Client: My target is a DUF2290 domain-containing protein from Bacillales: MTISPAKIFIDYKDAKKILKQLEISFIEEKEKATSLRKSDLTKEFITHSYKNDYRNTYRIARENLDYNLLIEEDGSIFQFGYELDGNEKICDLRYAYYEAPSIQVSYEEYLHDLELNIEECGEVFFEEYSQALSEGELKKNVTSVRYDFSIEHRQELIHPVSHIHIGQQNDIRIPVSFIMTPKNFVAFIVRHIYWNKWRIGMIDPHFREDYLSSYSTGEVMGSVLFSAEEKRDLCFKFNV

The starting nanobody is: EVQLVESGGGLVQAGGSLRLSCVASGIDIRNALLAWYRQPPGNERDWVATIQGSEIYYADSVKGRFTVSRDNAKNTLYLQMNSLEPEDTATYYCWDDRNNIWGQGTLVTVSS

This is the structural model for those sequences.
């Protein structure tokens, strides 16, 4: 594997440009703006992520600031992380996207639903708004997407070294024929989960080129990590 | 003890040059992921450049004007800043990924 921590870090910075170009506003967690180490996730988050309780997993991530990016309009979060082996080589990658389990509205929308507007009120109702968000209606369906790269847990065909999970409480492992970078993951998320914004963004030739080139940063795996038999399985492929 | 110490800051006129140094203690910098950041007065820290082994990356705003280098024998990271602009005025920091530590910073002031 030739992808380095420096490459992952730079690619994460570039991934934010994709979000900005699509006018997807986000807040970057300050402590995670400079480090993408997987061990920076709190023990509380890690412990609850194993319990298959999506609502509490998301709540804990928000409370403990266990995210790199928080999407302002819908409350969704991104996580990006790597681990190194004893030779300072990447042995594990984890990128995750968690949709907020409750319906999110903007402060302006909140005011509008009360027949008020931000010009009249300013931030007068912000605390009430914040309380309403925390008590908001639960969504009937939520989407989570996680990309894993793990040499330790690889089992040829059964547990591919590079794969995507969709949803919770299942054994879905979609094989990926390459090692993904943060830019690859964000491109995947915006393409599918932010489809309307992505579709409009593709009208702009500059964004189209940036998006289409985003997958060039992935690393094609050799036969040791992705065997000839695994290549015959259905998997995500690009830039062949 | 792990420590980073920056130096070389000062006052310089626009178009001038400065070289900053970051001396590392308790870290072998040969393959360490190290970065330069800067904090303009009253603003947040901005990423400037990253180095790891032979890989070097620059922010668009400094590309072509700034150069990162390393002296392994002195365990020192350098930032050569050329064609300085008033917008380059900031406190410059070096940062180490492994230990998540920062130096104390060195102030660079670029006068017009």
């Amino acid at each position: 594997m030739t992808i380095s921590p420096a490459k992952i870090f730079i690619d994460y910075k570039d991934a934010k440009k994709i979000l900005k170009q699509l006018e997807i506003s986000f807040i970057e967690e300050k402590e995670k703006a400079t480090s993408l180490r997987k061990s920076d996730l709190t023990k509380e988050f890690i412990t609850h992520s194993y319990k298959n309780d999506y609502r509490n997993t998301y709540r804990i991530a928000r409370e403990n600031l266990d995210y790199n990016l928080l999407i302002e309009e819908d409350g969704s979060i991104f996580q990006f992380g790597y681990e190194l082996d004893g030779n300072e080589k990447i042995c594990d990658l984890r990128y995750a996207y968690y949709e907020a389990p409750s319906i999110q509205v903007s402060y302006e929308e909140y005011l509008h639903d009360l027949e008020l507007n931000i010009e009249e009120c300013g931030e007068v109702f912000f605390e009430e708004y914040s309380q309403a968000l925390s008590e908001g209606e639960l969504k009937k369906n939520v989407t989570s997407v996680r990309y894993d790269f793990s040499i330790e847990h690889r089992q040829e065909l059964i547990h591919p070294v590079s794969h995507i999970h969709i949803g919770q409480q299942n054994d879905i492992r979609i094989p990926v024929s390459f090692i993904m970078t943060p830019k690859n993951f964000v491109a995947f998320i915006v393409r599918h989960i932010y489809w309307n914004k992505w579709r409009i963004g593709m009208i702009d030739p500059h964004f189209r080129e940036d998006y289409l080139s985003s997958y060039s940063t992935g690393e094609v795996m050799g036969s040791v990590l992705f065997s000839a038999e695994e290549k015959r399985d259905l998997c995500f492929k690009f830039n062949v | 003890e792990v420590q980073l110490v920056e130096s070389g800051g000062g006052l310089v006129q626009a178009g001038g040059s400065l070289r900053l140094s970051c001396v590392a203690s308790g870290i072998d910098i040969r393959n360490a992921l190290l970065a330069w950041y800067r904090q303009p007065p009253g603003n947040e820290r901005d990423w400037v450049a990253t180095i790891q082994g032979s890989e070097i990356y620059y922010a668009d705003s400094v590309k072509g004007r700034f150069t990162v280098s390393r002296d392994n024998a002195k365990n020192t990271l350098y930032l050569q800043m050329n064609s300085l602009e008033p917008e380059d005025t900031a406190t410059y920091y070096c940062w180490d990924d492994r230990n998540n530590i920062w130096g104390q910073g060195t102030l660079v002031t670029v006068s017009s």

Where does it sit?

Consultant: It covers a target helix running from Pro5 to Lys17, a loop carrying Thr34, Ser35 and Arg37, and nearby Ser4, Tyr82 and Glu88. CDR1 and CDR2 meet the helix, CDR3 meets the loop, and framework residues touch both. Numbering is sequential along each chain, not by an antibody scheme. All structures and binding outcomes here are computed, with no measurements behind them.

Client: What does p.Tyr57Arg in CDR2 do?

Consultant: Predicted affinity is much lower. The binder's Tyr57 lies against target Ala6 and Ile10, whereas the arginine design has no reliable placement. A flexible, charged side chain probably replaces the ring poorly on this nonpolar patch. The starting design remains the template, the best so far on which substitutions are made.

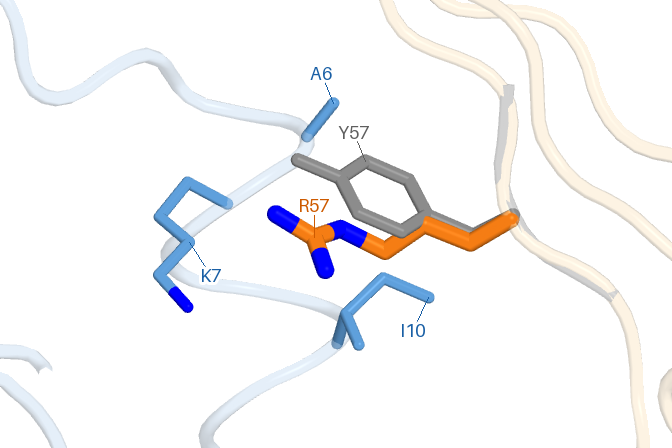
The p.Tyr57Arg design is laid onto the earlier pose, with the old side chain gray, the new one orange, and target Ala6, Lys7 and Ile10 blue. Throughout, dashed lines are the polar contacts of just the one model drawn; the text goes by what most predictions agree on, which may be fewer bonds.

Client: And p.Thr50Ile+p.Asp97Glu, in CDR2 and CDR3?

Consultant: Computed binding goes up, and this becomes the template. Binder Thr50 only grazes the helix, while Ile50 rests against target Ile10. Glu97 keeps aspartate's salt bridge to target Arg37 and hydrogen bond to Tyr82. The binder's Trp95 takes over target Phe9 from Trp47 and leaves target Ser35. Better nonpolar packing or the longer acid could be responsible, but neither is isolated.

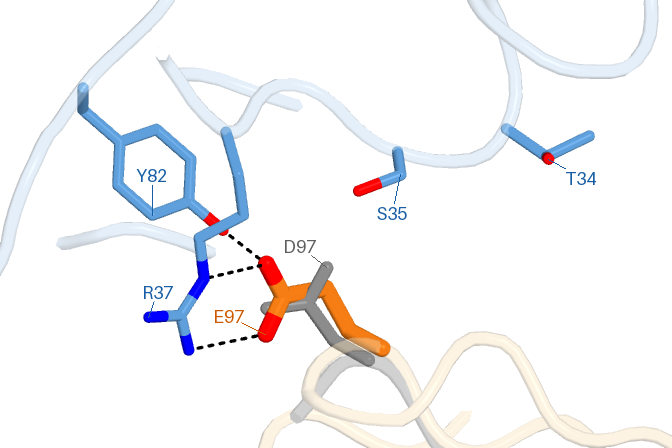
The p.Asp97Glu substitution is shown with target Thr34, Ser35, Arg37 and Tyr82.

Client: How does p.Glu97Gln fare?

Consultant: It lowers predicted affinity, so Glu97 stays. Glutamine still hydrogen-bonds to target Tyr82 and adds a bond to the Ser35 backbone, but the Arg37 salt bridge disappears, as does binder Trp102's contact with target Thr34. Since the two side chains are similar in size, the negative charge seems to matter.

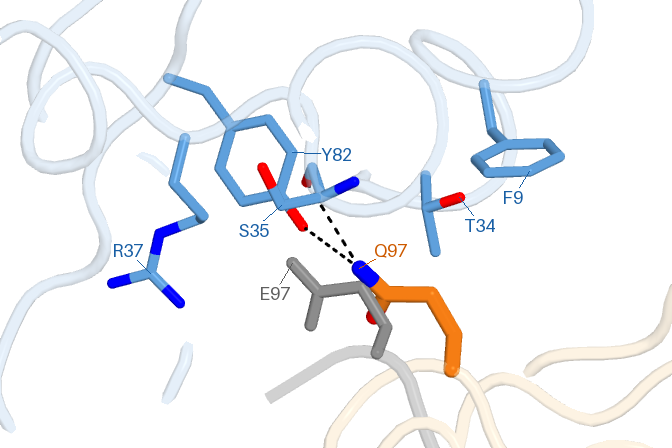
Target Ser35, Arg37 and Tyr82 are drawn around p.Glu97Gln.

Client: What about p.Leu33Phe in CDR1?

Consultant: Predicted affinity is higher, and Phe33 joins the template. Like leucine, it touches target Pro5 and Ala6, but it also reaches Phe9. The larger aromatic side chain plausibly covers this hydrophobic helix face more fully. Elsewhere, binder Asp60 regains a salt bridge to target Lys17 that the starting design also has.

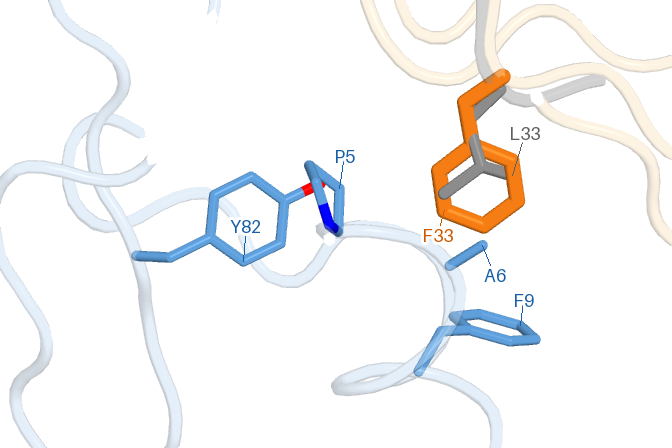
The p.Leu33Phe substitution appears beside target Pro5, Ala6, Phe9 and Tyr82.

Client: What happens with p.Phe33Ile+p.Gln52Tyr?

Consultant: Computed binding goes down sharply, leaving the template unchanged. No dependable pose emerges, so the new contacts are unknown. The design gives up both the Phe33 ring and CDR2's Gln52, which touches target Pro5 and Ala6 and hydrogen-bonds to the Ala6 backbone. Either loss could account for it.

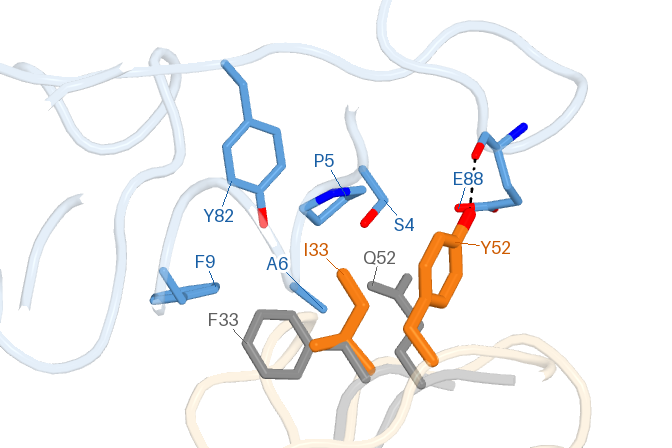
Both p.Phe33Ile and p.Gln52Tyr are shown with target Ser4, Pro5, Ala6 and Phe9.

Client: And p.Gly53Leu+p.Glu97Asp?

Consultant: This design has far lower predicted affinity and is set aside. Position 53 in CDR2 makes no lasting target contact as either residue, and Asp97 keeps the links to target Arg37 and Tyr82. The binder loses its Asp60 salt bridge but gains packing against target Thr34 and Ala6, so contacts hardly explain the size of the drop. Perhaps the loop needs glycine's flexibility, or the shorter acid fits less well.

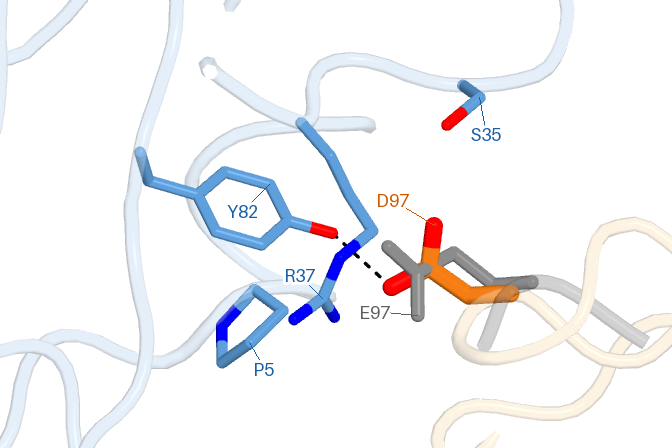
Here p.Glu97Asp is drawn with target Pro5, Ser35, Arg37 and Tyr82.

Client: What does p.Glu55Asp in CDR2 give?

Consultant: Computed binding goes down, so the template keeps Glu55. Either acid hydrogen-bonds to target Ser4. Binder Tyr57 picks up target Lys7, while Asp60 loses its bridge to target Lys17. Holding Ser4 with a shorter side chain may shift the binder unfavorably.

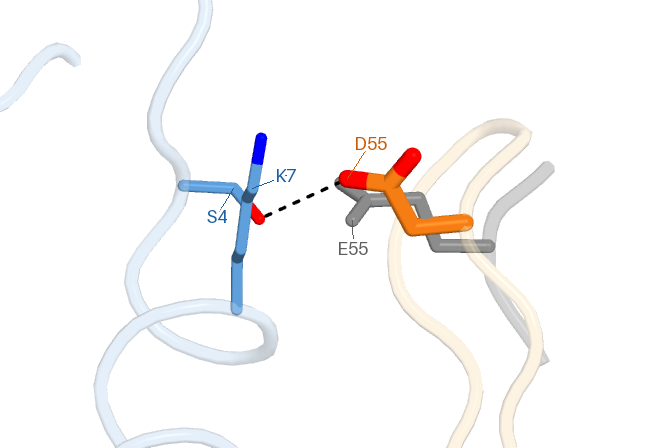
Target Ser4 and Lys7 accompany p.Glu55Asp.

Client: How about p.Phe33Thr?

Consultant: Predicted affinity is much lower, and Phe33 stays. The threonine design cannot be placed with confidence. A small, polar side chain presumably fails to cover target Pro5, Ala6 and Phe9 as the ring does.

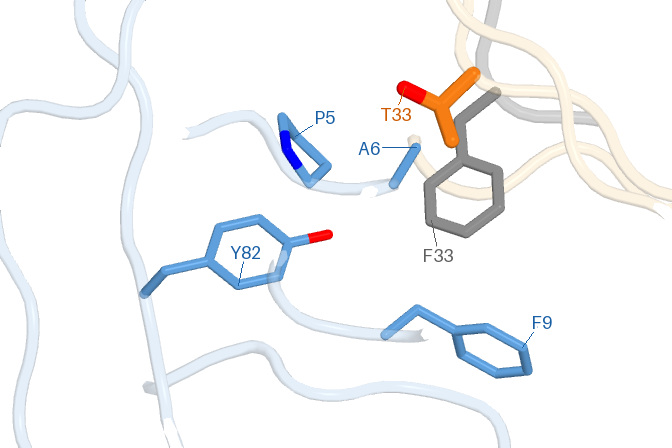
The view shows p.Phe33Thr with target Pro5, Ala6, Phe9 and Tyr82.

Client: What comes of p.Glu55Thr+p.Glu97Ile?

Consultant: Computed binding goes down steeply, so neither is kept. The template's two acids engage target Ser4, Arg37 and Tyr82, whereas this design has no trustworthy pose. An isoleucine side chain can form neither a salt bridge nor a hydrogen bond, a likely cost, though Thr55 may contribute too.

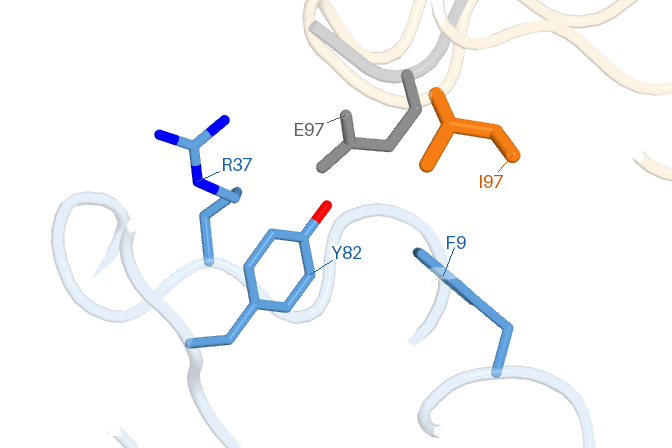
The p.Glu97Ile substitution is displayed with target Phe9, Arg37 and Tyr82.

Client: And p.Ile50Val?

Consultant: Predicted affinity is higher, making this the template. In the preceding template, Ile50 touches target Phe9 and Ile10. Valine keeps both and adds Ala6, while binder Tyr57 gains target Lys7. Being one carbon smaller but still nonpolar, valine may let CDR2 settle closer to the helix.

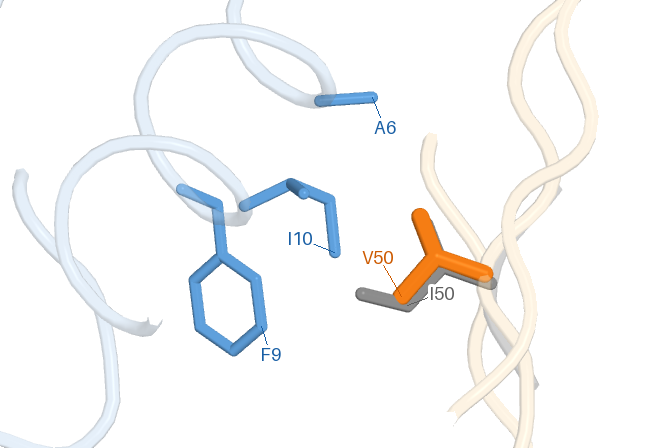
Target Ala6, Phe9 and Ile10 are shown around p.Ile50Val.

Client: What does p.Arg98Tyr in CDR3 do?

Consultant: Computed binding goes down, and Arg98 is retained. Tyrosine trades the salt bridge with target Glu88 for packing against Arg37 and Leu84. Binder Trp47 gains a contact, but Tyr57, Trp95 and Glu97 each lose some packing. The charge pair appears more useful here than the ring.

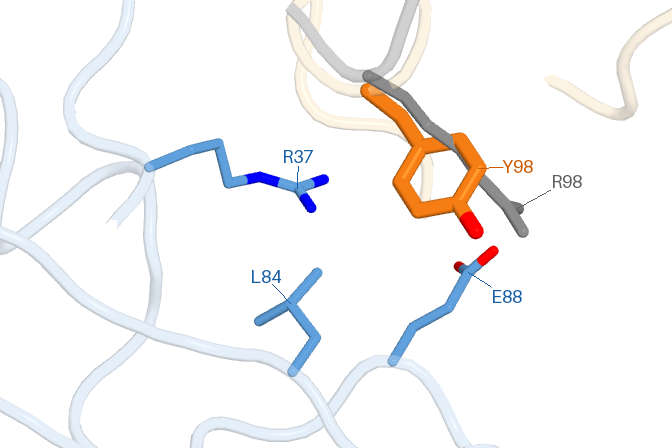
The p.Arg98Tyr substitution is pictured with target Arg37, Leu84 and Glu88.

Client: How does p.Gln52His+p.Glu97Asp compare?

Consultant: Its predicted affinity is far lower, so the template stands. His52 still touches target Pro5 but loses both the packing and the backbone hydrogen bond at Ala6. Binder Val50 leaves that alanine too. Asp97 keeps target Arg37 and Tyr82 and adds a hydrogen bond to Ser35. The looser hold on the helix is a plausible cause, but the two substitutions cannot be separated.

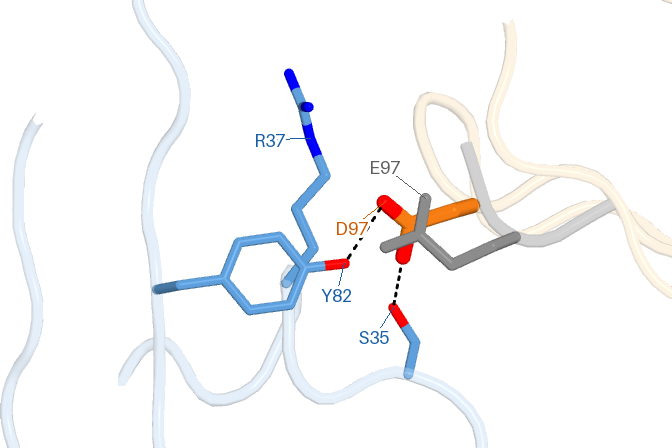
Target Ser35, Arg37 and Tyr82 appear with p.Glu97Asp.

Client: What about p.Tyr57Val?

Consultant: Computed binding goes down a long way, and Tyr57 stays. Tyrosine spans target Ala6, Lys7 and Ile10, while valine reaches only Ile10. The binder's Val50 and Gln52 also stop packing against Ala6. Nonpolar character alone seems insufficient, and together with the arginine result this suggests a need for a broad ring.

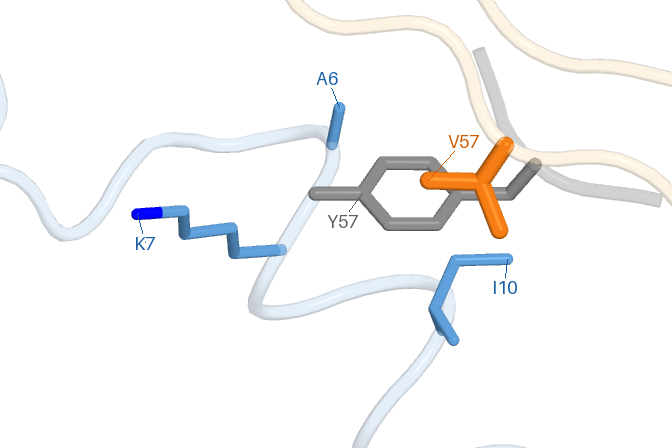
Here p.Tyr57Val is shown beside target Ala6, Lys7 and Ile10.

Client: And p.Phe33Leu+p.Glu97Asn?

Consultant: Predicted affinity is much lower, and neither is carried forward. Leu33 holds target Pro5 and Ala6 but misses Phe9. Asn97 hydrogen-bonds to target Tyr82 and the Ser35 backbone but lacks the Arg37 salt bridge. Both probably hurt, given the earlier single substitutions favoring phenylalanine over leucine and an acid over an amide.

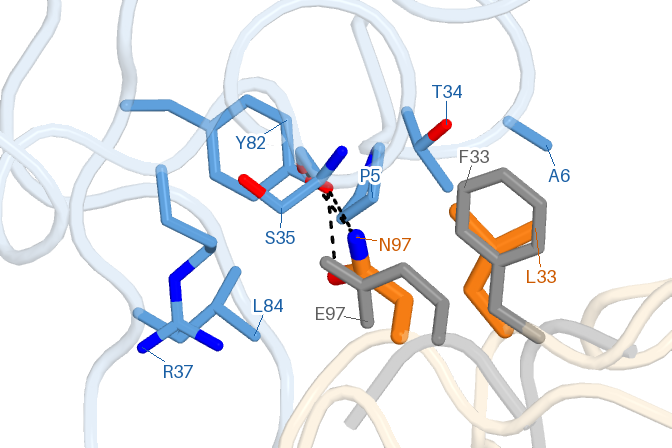
The pair p.Phe33Leu+p.Glu97Asn is drawn with target Pro5, Ala6, Ser35, Arg37 and Tyr82.

Client: What happens with p.Ala32Ser+p.Glu97Asp?

Consultant: Computed binding goes down markedly, so the template is unchanged. Neither residue at CDR1 position 32 makes a stable target contact, and Asp97 retains the salt bridge to target Arg37 and the bond to Tyr82. However, binder Val50 and Gln52 lose packing against target Ala6, and Tyr57 leaves target Lys7. The shorter acid may pull the binder out of position, or serine may reshape CDR1.

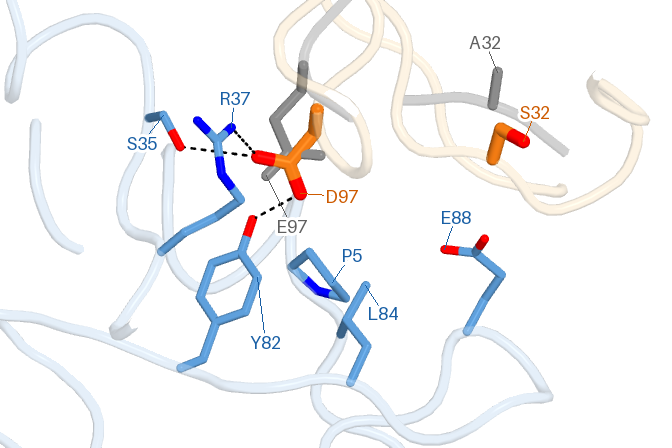
The pair p.Ala32Ser+p.Glu97Asp appears with target Pro5, Arg37, Tyr82 and Glu88.

Client: Which design is best overall?

Consultant: The one carrying p.Leu33Phe+p.Thr50Val+p.Asp97Glu relative to the start. Its predicted affinity is far higher than the starting design's, and its interface is modelled with confidence.

Its sequence is: EVQLVESGGGLVQAGGSLRLSCVASGIDIRNAFLAWYRQPPGNERDWVAVIQGSEIYYADSVKGRFTVSRDNAKNTLYLQMNSLEPEDTATYYCWDERNNIWGQGTLVTVSS

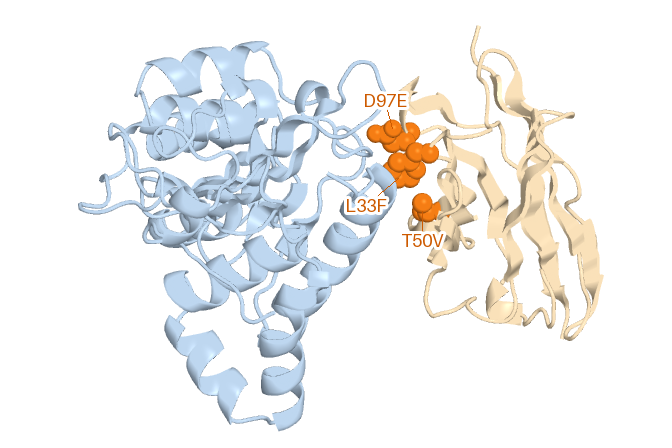
The whole final complex shows the target in pale blue, the binder in pale orange, and side chains differing from the start as orange spheres.

Client: So what does this target want from a binder?

Consultant: Against the target helix, the predictions favor nonpolar packing of the appropriate size: aromatic rings at binder positions 33 and 57, and a compact valine at 50. They also favor keeping Gln52 for the target's Ala6 backbone and Glu55 for its Ser4.

In CDR3 they favor complementary charges, with Glu97 facing target Arg37 and Tyr82, and Arg98 facing target Glu88. Every return to Asp97 gives much lower predicted affinity, though always alongside another substitution. The binder's Trp47, Trp95 and Trp102 add packing, and its Glu44 and Asp60 pair with target Lys30 and Lys17, but no substitution tests these.

The predictions argue against shrinking either ring, putting arginine at 57, shortening Glu55, or removing the charge at 97 or 98. Positions 32 and 53 also deserve caution, even without steady target contacts.